# Refining a minibinder against SpoIIE

The target was Stage II sporulation protein E (SpoIIE) from Flavobacteriales, possibly a single domain of the full protein. Its binding site was made largely of loops and strand residues rich in aspartate and glutamate, alongside a few aromatic side chains and a stretch bearing lysines, leucine and proline.

Target sequence: MNIYSTIRIGDYHQNNCEDHLYINEYGKNMILCAVMDGCTTALESHFASTLVGKILKKICIEKGYKDFVDPESLDDIDESLKSILKNLLVELKNIKNALMLDTKELLTTMLIMLINKKSEEGIILAIGDGFAIVNGKKYEFDQDNKPDYLGFHLSEDFEKLYDSLEQKIKFNKVHDISIATDGIFTFEKLKPAKSKEAIDTIDFLTIENTDQGKGEMLHIKLKKLEHNYGLVPTDDLSIVRIIKTE

Starting binder, 72 residues: GKKIYSVIVEVEFRGKRYSLLAVLEEDDEDGDLRVYFKNQEQLLGLSARRRQKARDLAREKAEEEFEKIRNQ

Backbone model:
């Protein structure tokens, strides 16, 4: 599997990028990918999204240790994602209490994807708004202007929360799969363009596979959108795209 | 050459009114009209996708106001 990612500050942002992404192996057989979007009206929005990335790093390290001491454990994709989310919320709550943070400092969305490299089973879960495409099928996560953030869920009963989450996508095969923050919907023609031809920015990033042999495929595509078509995202953008190798 | 124009546009989006300062750049070489907005803080209560939709409506109005100015 080839994994591509990019992160870009939005053209209307003047300070820090409030998006974050994380990609790592999760034990022996899985890949974990996440994209996060910090709330632009919150205090220290980039802190929340970055903190989630660091906690996910810790979770992946701990999974590596668990697999070393229990090599016979079977990794169910659903139970693994549930465990990851539970541990993430516990760690966020612990940090909130240890640093005496306000909930407003923990406002970030998350799209998380977990893939078994051998079975090609996977799951995507979304907290808040975002975008996914699974083997050509597009999923737009839209909370109808009712914001949802990880920081809202720190005191809920986890089992009830997890069962109530409706934004789960399961799949059993990997061909071409992407997750993105909702900055993917915010492209505007703000720069001079070399071409007058129209282009579908989402399809160009998530379906069109020119430059696939290059590790910087998505970065190159963003540069082509900007230089050839004058198109830039007005909000922060994080994308992870996984394409199966032959 | 570029020519730069500014116009204040008002849009109604999801039951609320927004007043946006549109800056229009007309590029003499490619004939493109590019529109961007200043003072977008009033939109920050919306999601990024909702902000984009509100700007799309405002762009249409800004282009209409620009056409009125150009035809005078």

The binder met this site mainly with its third strand and second helix. Each round modified the running best and was compared with it. All structures and outcomes came from computational prediction, and none was measured.

## The second helix and third strand

Round 1 made the replacement Asp56Asn, and predicted binding was essentially unchanged. In the binder's second helix, Asp56 had sat near the like charge of target Glu188, whereas the neutral asparagine had no lasting contact. Any repulsion there apparently cost little, and aspartate stayed.

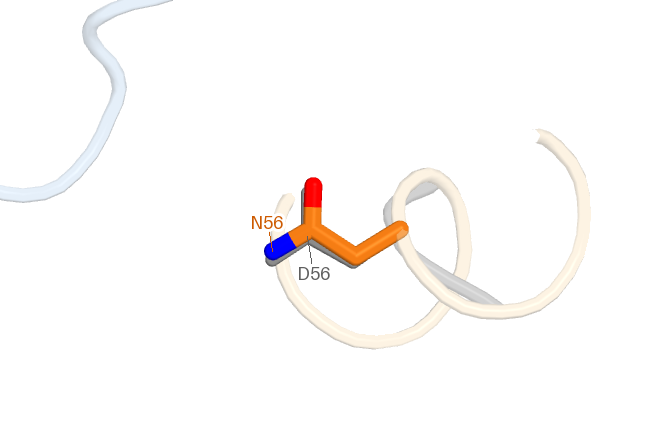
Asp56Asn, with no target residue near enough to draw; close-ups show the old side chain in gray, the new one in orange and target residues in blue. These views use one predicted model apiece and draw its polar contacts as dashes; the text goes by what most predictions agree on, which may be fewer bonds.

In round 2, Tyr36Arg in the third strand was computed to be favorable. Tyrosine had rested against target Tyr12. Arginine instead formed a salt bridge with target Asp11, and both lay against target Leu190 and hydrogen-bonded to its backbone. A long side chain with a charged tip seems to suit this mix of acidic and nonpolar neighbors, despite the nearby positive charge of target Lys191. This became the running best.

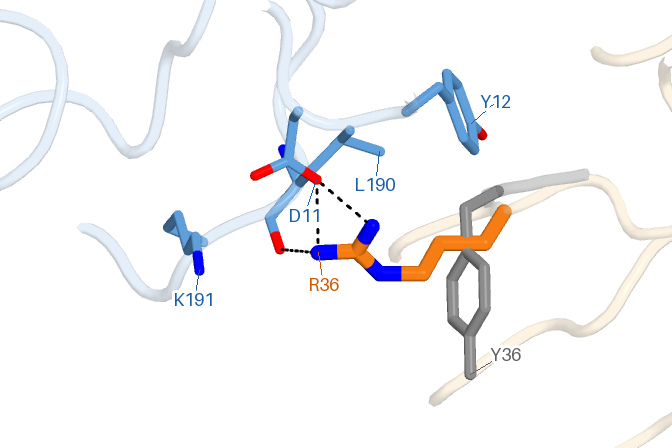
Tyr36Arg with target Asp11, Tyr12, Leu190 and Lys191.

With Arg51His in round 3, the modelled interaction got weaker. Arginine in the second helix had paired with target Asp235, but histidine, shorter and mostly uncharged, found no stable partner. Binder Gln52 also lost its hydrogen bond to target Thr234. The missing salt bridge was the likely cause, and Arg51 was retained.

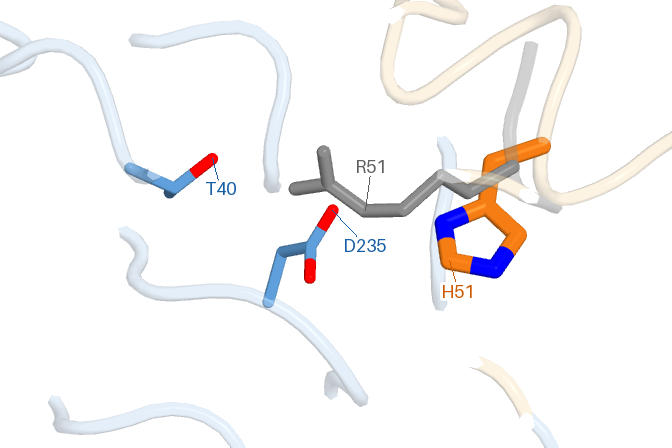
Arg51His with target Thr40 and Asp235.

Round 4 combined Ala48Pro, Arg49Lys, Arg51Met and Ala54Leu in the same helix, and predicted binding was reduced. Proline kept alanine's contact with target Asp235 and added target Asp182. Lysine preserved the salt bridge to target Glu140 and the packing on target Phe185, while position 54 stayed out of contact. Methionine gave up the salt bridge to Asp235, and binder Leu44 slipped off target Thr40. The lost charge pair echoed round 3, but no single replacement could be blamed, and all were dropped.

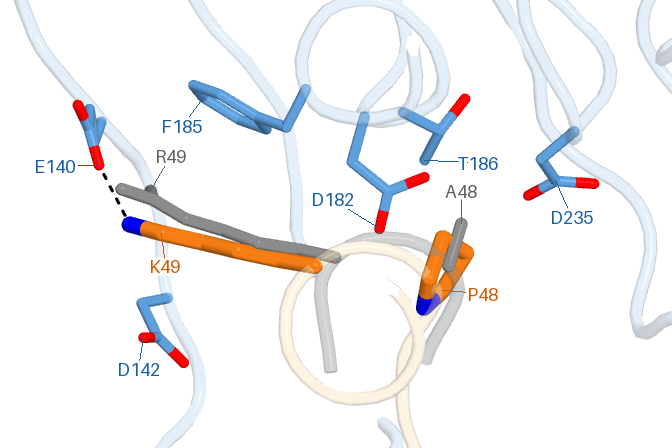
Arg49Lys and Ala48Pro with target Glu140, Asp142, Asp182, Phe185, Thr186 and Asp235.

Arg34Trp, in round 5, left the modelled interaction about as strong as before. Arginine in the third strand had lain along target Leu190, Lys191 and Pro192, and the broad indole ring extended this to Lys189. Binder Asp32 gained a hydrogen bond to the backbone of target Ala193, and binder Arg55 settled against target Glu188. However, the binder's Leu44 lost target Thr40 and its Gln52 lost the bond to target Thr234. Gains and losses may have cancelled, and the running best stood.

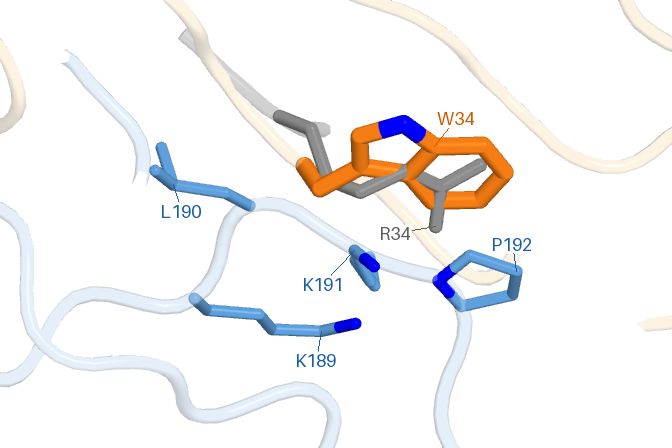
Arg34Trp with target Lys189, Leu190, Lys191 and Pro192.

## Around the target's Glu140, Asp142 and Asp144

Round 6 tested Arg50Lys, with no clear effect on predicted binding. This second-helix arginine had bridged target Asp142 and Asp144, while lysine paired only with Asp142. Keeping a positive charge among these acids appeared to be enough. Lysine was not adopted.

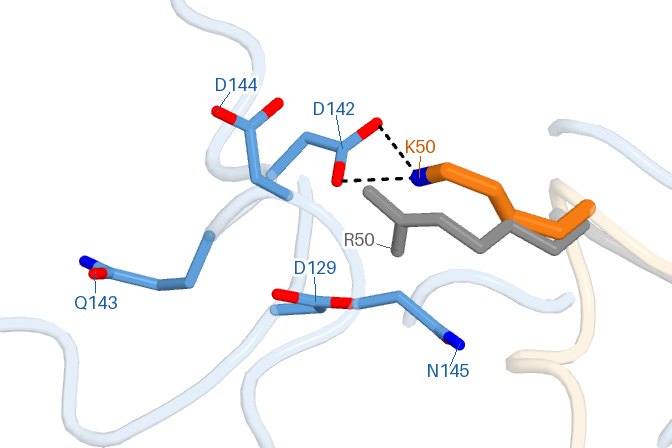
Arg50Lys with target Asp129, Asp142, Gln143, Asp144 and Asn145.

Ser47Asn was computed to be neutral in round 7. Serine, in the loop before the second helix, had only grazed target Asp129 and Asp182. Asparagine hydrogen-bonded to target Asp129 and Asp142 and made a backbone hydrogen bond with target Asn145. Such bonds may merely replace those made with water, which could explain the lack of benefit. Serine remained.

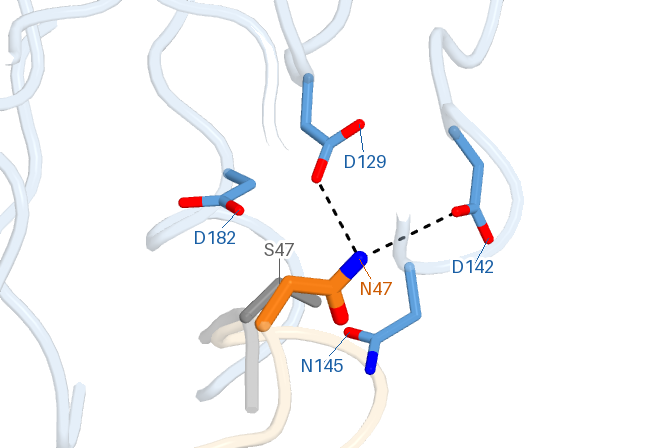
Ser47Asn with target Asp129, Asp142, Asn145 and Asp182.

Round 8 introduced Gly31Ala, Arg34Gln, Val35Tyr and Arg49Tyr, and predicted binding fell sharply. The binder could no longer be placed reliably, so its new contacts were unknown. In the third strand, Gly31 had lacked a partner, Val35 had only brushed the target, and Arg34 had covered target Leu190 to Pro192. In the helix, tyrosine removed the charge that had paired with target Glu140. Disturbing strand and helix together may have been too much, and the set was discarded.

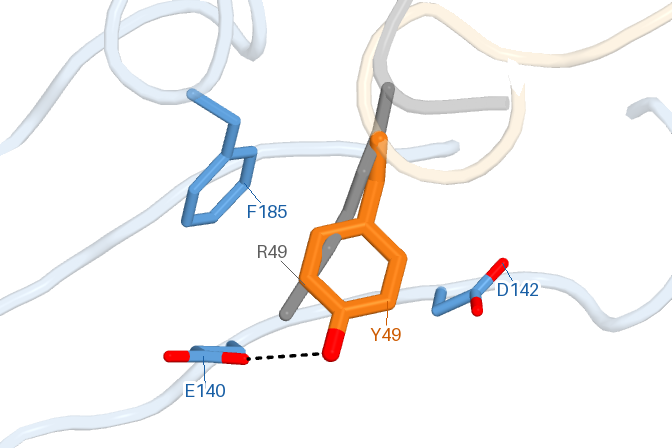
Arg49Tyr with target Glu140, Asp142 and Phe185.

## The target's Glu188 and its surroundings

Predicted binding improved with Gln52Ser in round 9. Glutamine in the second helix had pressed against target Thr186 and Glu188 and hydrogen-bonded to Glu188 and target Thr234. Serine kept only the Thr186 packing and the Glu188 bond, and binder Leu44 lost touch with target Thr40. The contacts alone did not explain the gain, though a small polar side chain may fit here with less strain. Ser52 entered the running best.

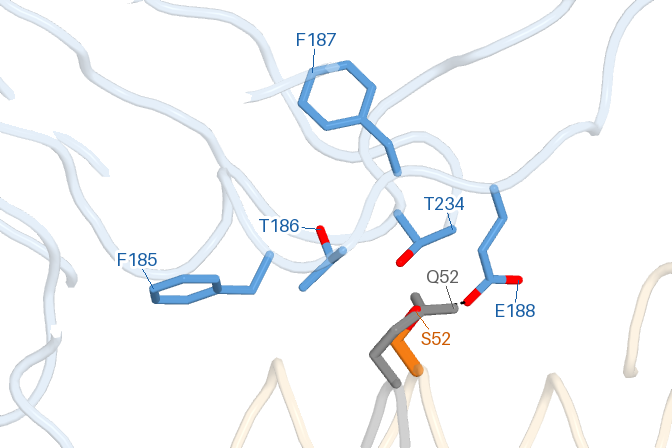
Gln52Ser with target Phe185, Thr186, Phe187, Glu188 and Thr234.

In round 10, Asp32Tyr was computed to be unfavorable. This third-strand aspartate had formed a salt bridge with target Lys189 in the starting design, although by now it only skimmed that residue and target Lys196. Tyrosine lay against Lys189, but the added packing probably did not repay the loss of a negative charge near lysines. Aspartate was kept.

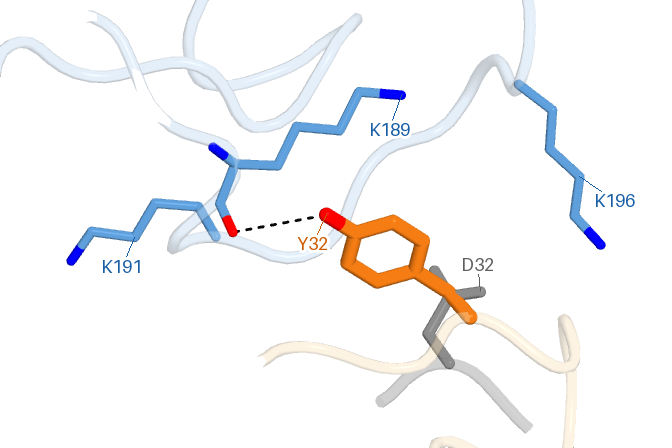
Asp32Tyr with target Lys189, Lys191 and Lys196.

The modelled interaction got weaker when round 11 made Arg55Tyr. From the second helix, arginine had packed against target Tyr12 and Glu188, formed a salt bridge with Glu188 and hydrogen-bonded to target Thr234. Tyrosine held only the Tyr12 contact. Binder Ser52 also left target Thr186 and Glu188 for the backbone of target Phe185. New packing of binder Arg36 on Tyr12 and binder Ala48 on target Asp182 evidently could not replace this polar network, so Arg55 stayed.

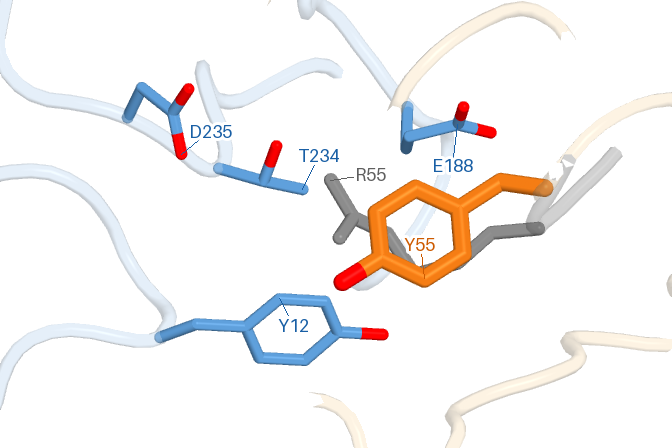
Arg55Tyr with target Tyr12, Glu188, Thr234 and Asp235.

## The connecting loop and second helix

Round 12 brought Gly45Glu, and predicted binding held roughly level. Glycine, in the loop between the binder's helices, had no regular contact, and glutamate only just reached target Asn145. The position seemed too peripheral for its charge to matter, and it was left as glycine.

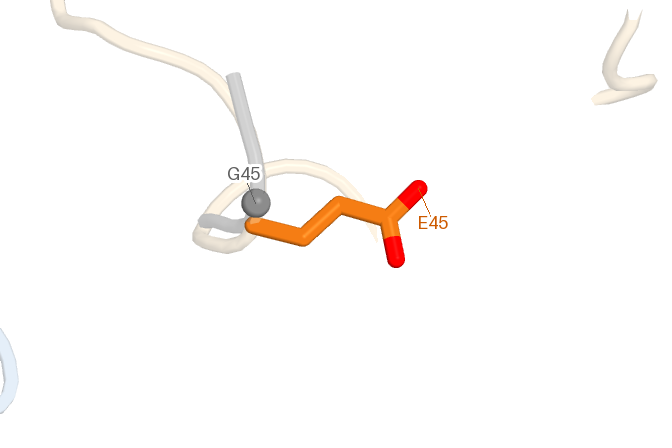
Gly45Glu, with no target residue close enough to appear.

Asp32Glu, Ala48Tyr, Arg49Trp and Arg55Met, made together in round 13, were computed to be strongly unfavorable. No trustworthy binding arrangement emerged. The set lengthened the acid near target Lys189, put a large ring where alanine had met target Asp235, and removed the charges paired with target Glu140 and Glu188. Crowding and lost salt bridges were both plausible causes but could not be separated. None was carried forward.

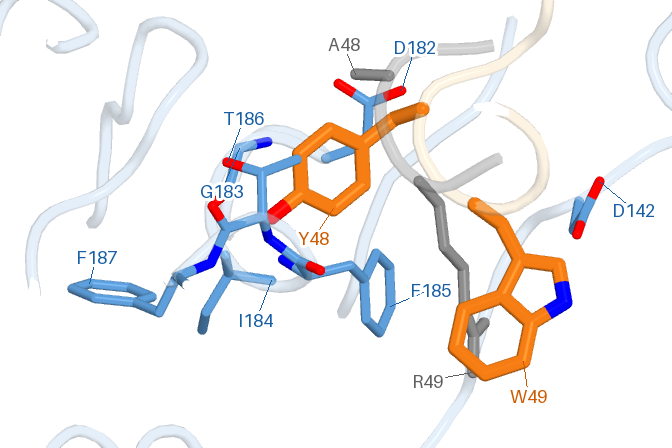
Arg49Trp and Ala48Tyr, laid onto the earlier design's pose, with target Asp142 and Asp182 through Phe187.

Round 14 made Arg55Ala alone, and the modelled interaction got much weaker. Alanine scarcely reached target Glu188 and lost arginine's links to target Tyr12 and Thr234. Binder Ser52 again moved to the backbone of target Phe185, and binder Ala48 shifted from target Asp235 to Asp182. Tyrosine had at least kept the Tyr12 packing and suffered less, suggesting that both arginine's bulk and its charged tip mattered. Arg55 remained.

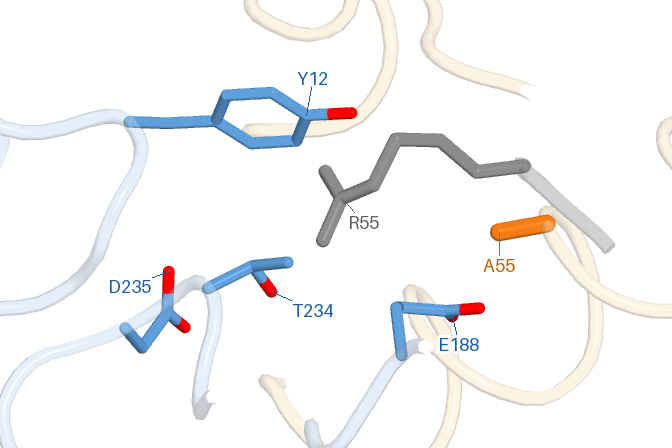
Arg55Ala with target Tyr12, Glu188, Thr234 and Asp235.

## The strands and flanking helices

Arg34Trp returned in round 15, now alongside Ser52, and predicted binding improved. As before, tryptophan added target Lys189 to the Leu190 to Pro192 stretch that arginine had covered, and binder Asp32 bonded to the backbone of target Ala193. This time binder Leu33 also made a backbone hydrogen bond with Lys189, binder Arg49 gained a salt bridge to target Asp142, and binder Arg36 no longer sat close to target Lys191. The contacts lost in round 5 were already absent, which may explain why the same replacement now paid off. It joined the running best.

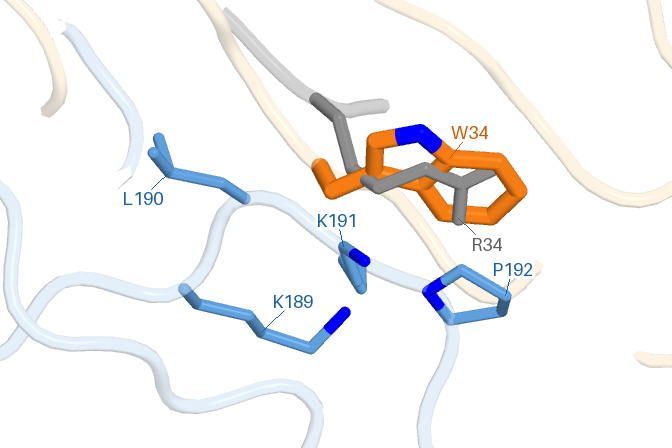
Arg34Trp in the Ser52 design, with target Lys189, Leu190, Lys191 and Pro192.

Round 16 grouped Phe37Leu, Ala48Leu, Arg51Phe and Asp56Ser, and predicted binding was greatly reduced. The complex was too uncertain for contacts to be read. Phe37 had made a backbone hydrogen bond with target Tyr12, Ala48 and Arg51 had both met target Asp235, and Asp56 had lain near target Glu188. Placing bulky hydrophobic groups beside Asp235 while removing its partner charge was one possible cause. The whole group was rejected.

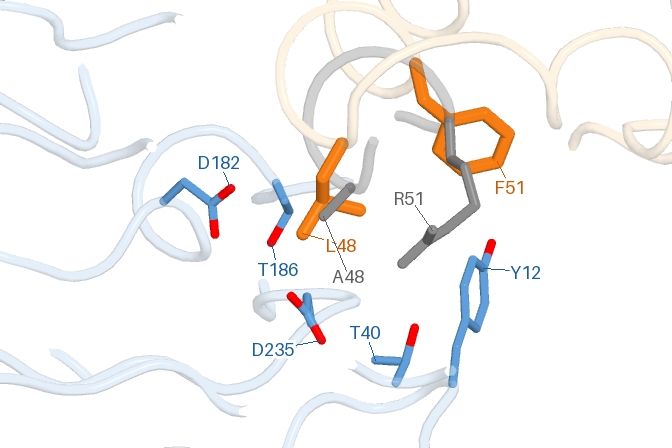
Ala48Leu and Arg51Phe with target Tyr12, Thr40, Asp182, Thr186 and Asp235.

In round 17, Lys2Val was computed to be highly unfavorable. Neither side chain, in the binder's first strand, made a consistent contact with the target, so the interface offered no explanation. An effect on the binder's fold or overall charge was conceivable. Lysine was retained.

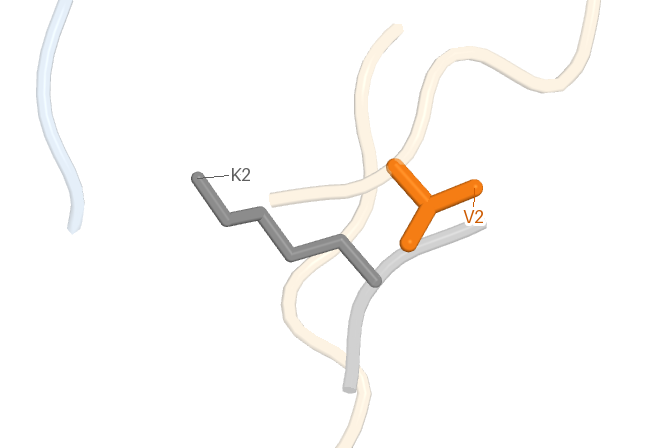
Lys2Val, with no target residue within drawing range.

With Glu26Val, Asp28Glu, Gln40Asn and Glu63Ile in round 18, the modelled interaction got stronger. Only position 40, in the first helix, touched the target, and asparagine rested on target Tyr12 as glutamine had. The others lay in the second strand, the following loop and the second helix. Less negative charge facing an acidic target might have helped, but the contacts did not explain the gain or single out a replacement. All were kept.

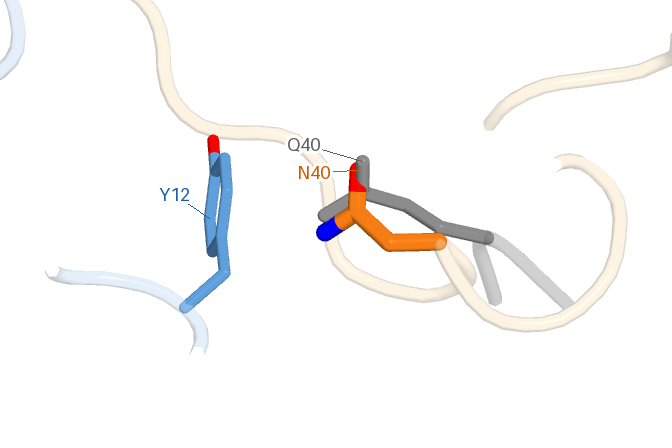
Gln40Asn with target Tyr12.

## The resulting interface

The best design overall carried Glu26Val, Asp28Glu, Arg34Trp, Tyr36Arg, Gln40Asn, Gln52Ser and Glu63Ile. Its predicted binding was greatly improved over the start, and its interface was modelled with confidence.

Final sequence: GKKIYSVIVEVEFRGKRYSLLAVLEVDEEDGDLWVRFKNNEQLLGLSARRRSKARDLAREKAIEEFEKIRNQ

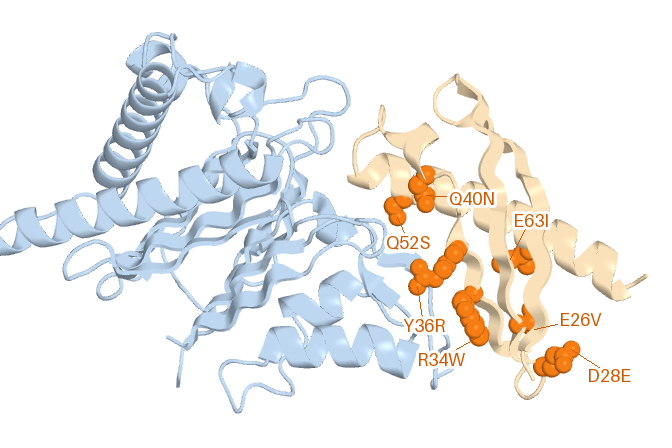
The final complex, with the target in pale blue, the binder in pale orange and side chains that differ from the start as orange spheres.

The predictions favored positive charges on the binder's second helix facing the target's acids. The best-supported were Arg55, against target Glu188, Thr234 and Tyr12, and Arg51, against target Asp235. Binder Arg49 and Arg50 served target Glu140, Asp142 and Asp144, with lysine tolerated at position 50. Binder Arg14 and Arg59 added salt bridges but were never tested. Small, polar serine was preferred to glutamine at position 52.

On the binder's third strand, the predictions favored arginine at 36 for target Asp11, aspartate at 32 near target Lys189 and, once Ser52 was present, tryptophan at 34 across target Lys189 to Pro192. Backbone hydrogen bonds from binder Leu33 and Phe37 completed this edge.

They disfavored removing the arginine at binder position 51 or 55, placing tyrosine at 32 and, for unexplained reasons, valine at 2. Bulky residues at 48 and aromatic ones at 49 were also suspect, although they were only ever tried alongside other replacements.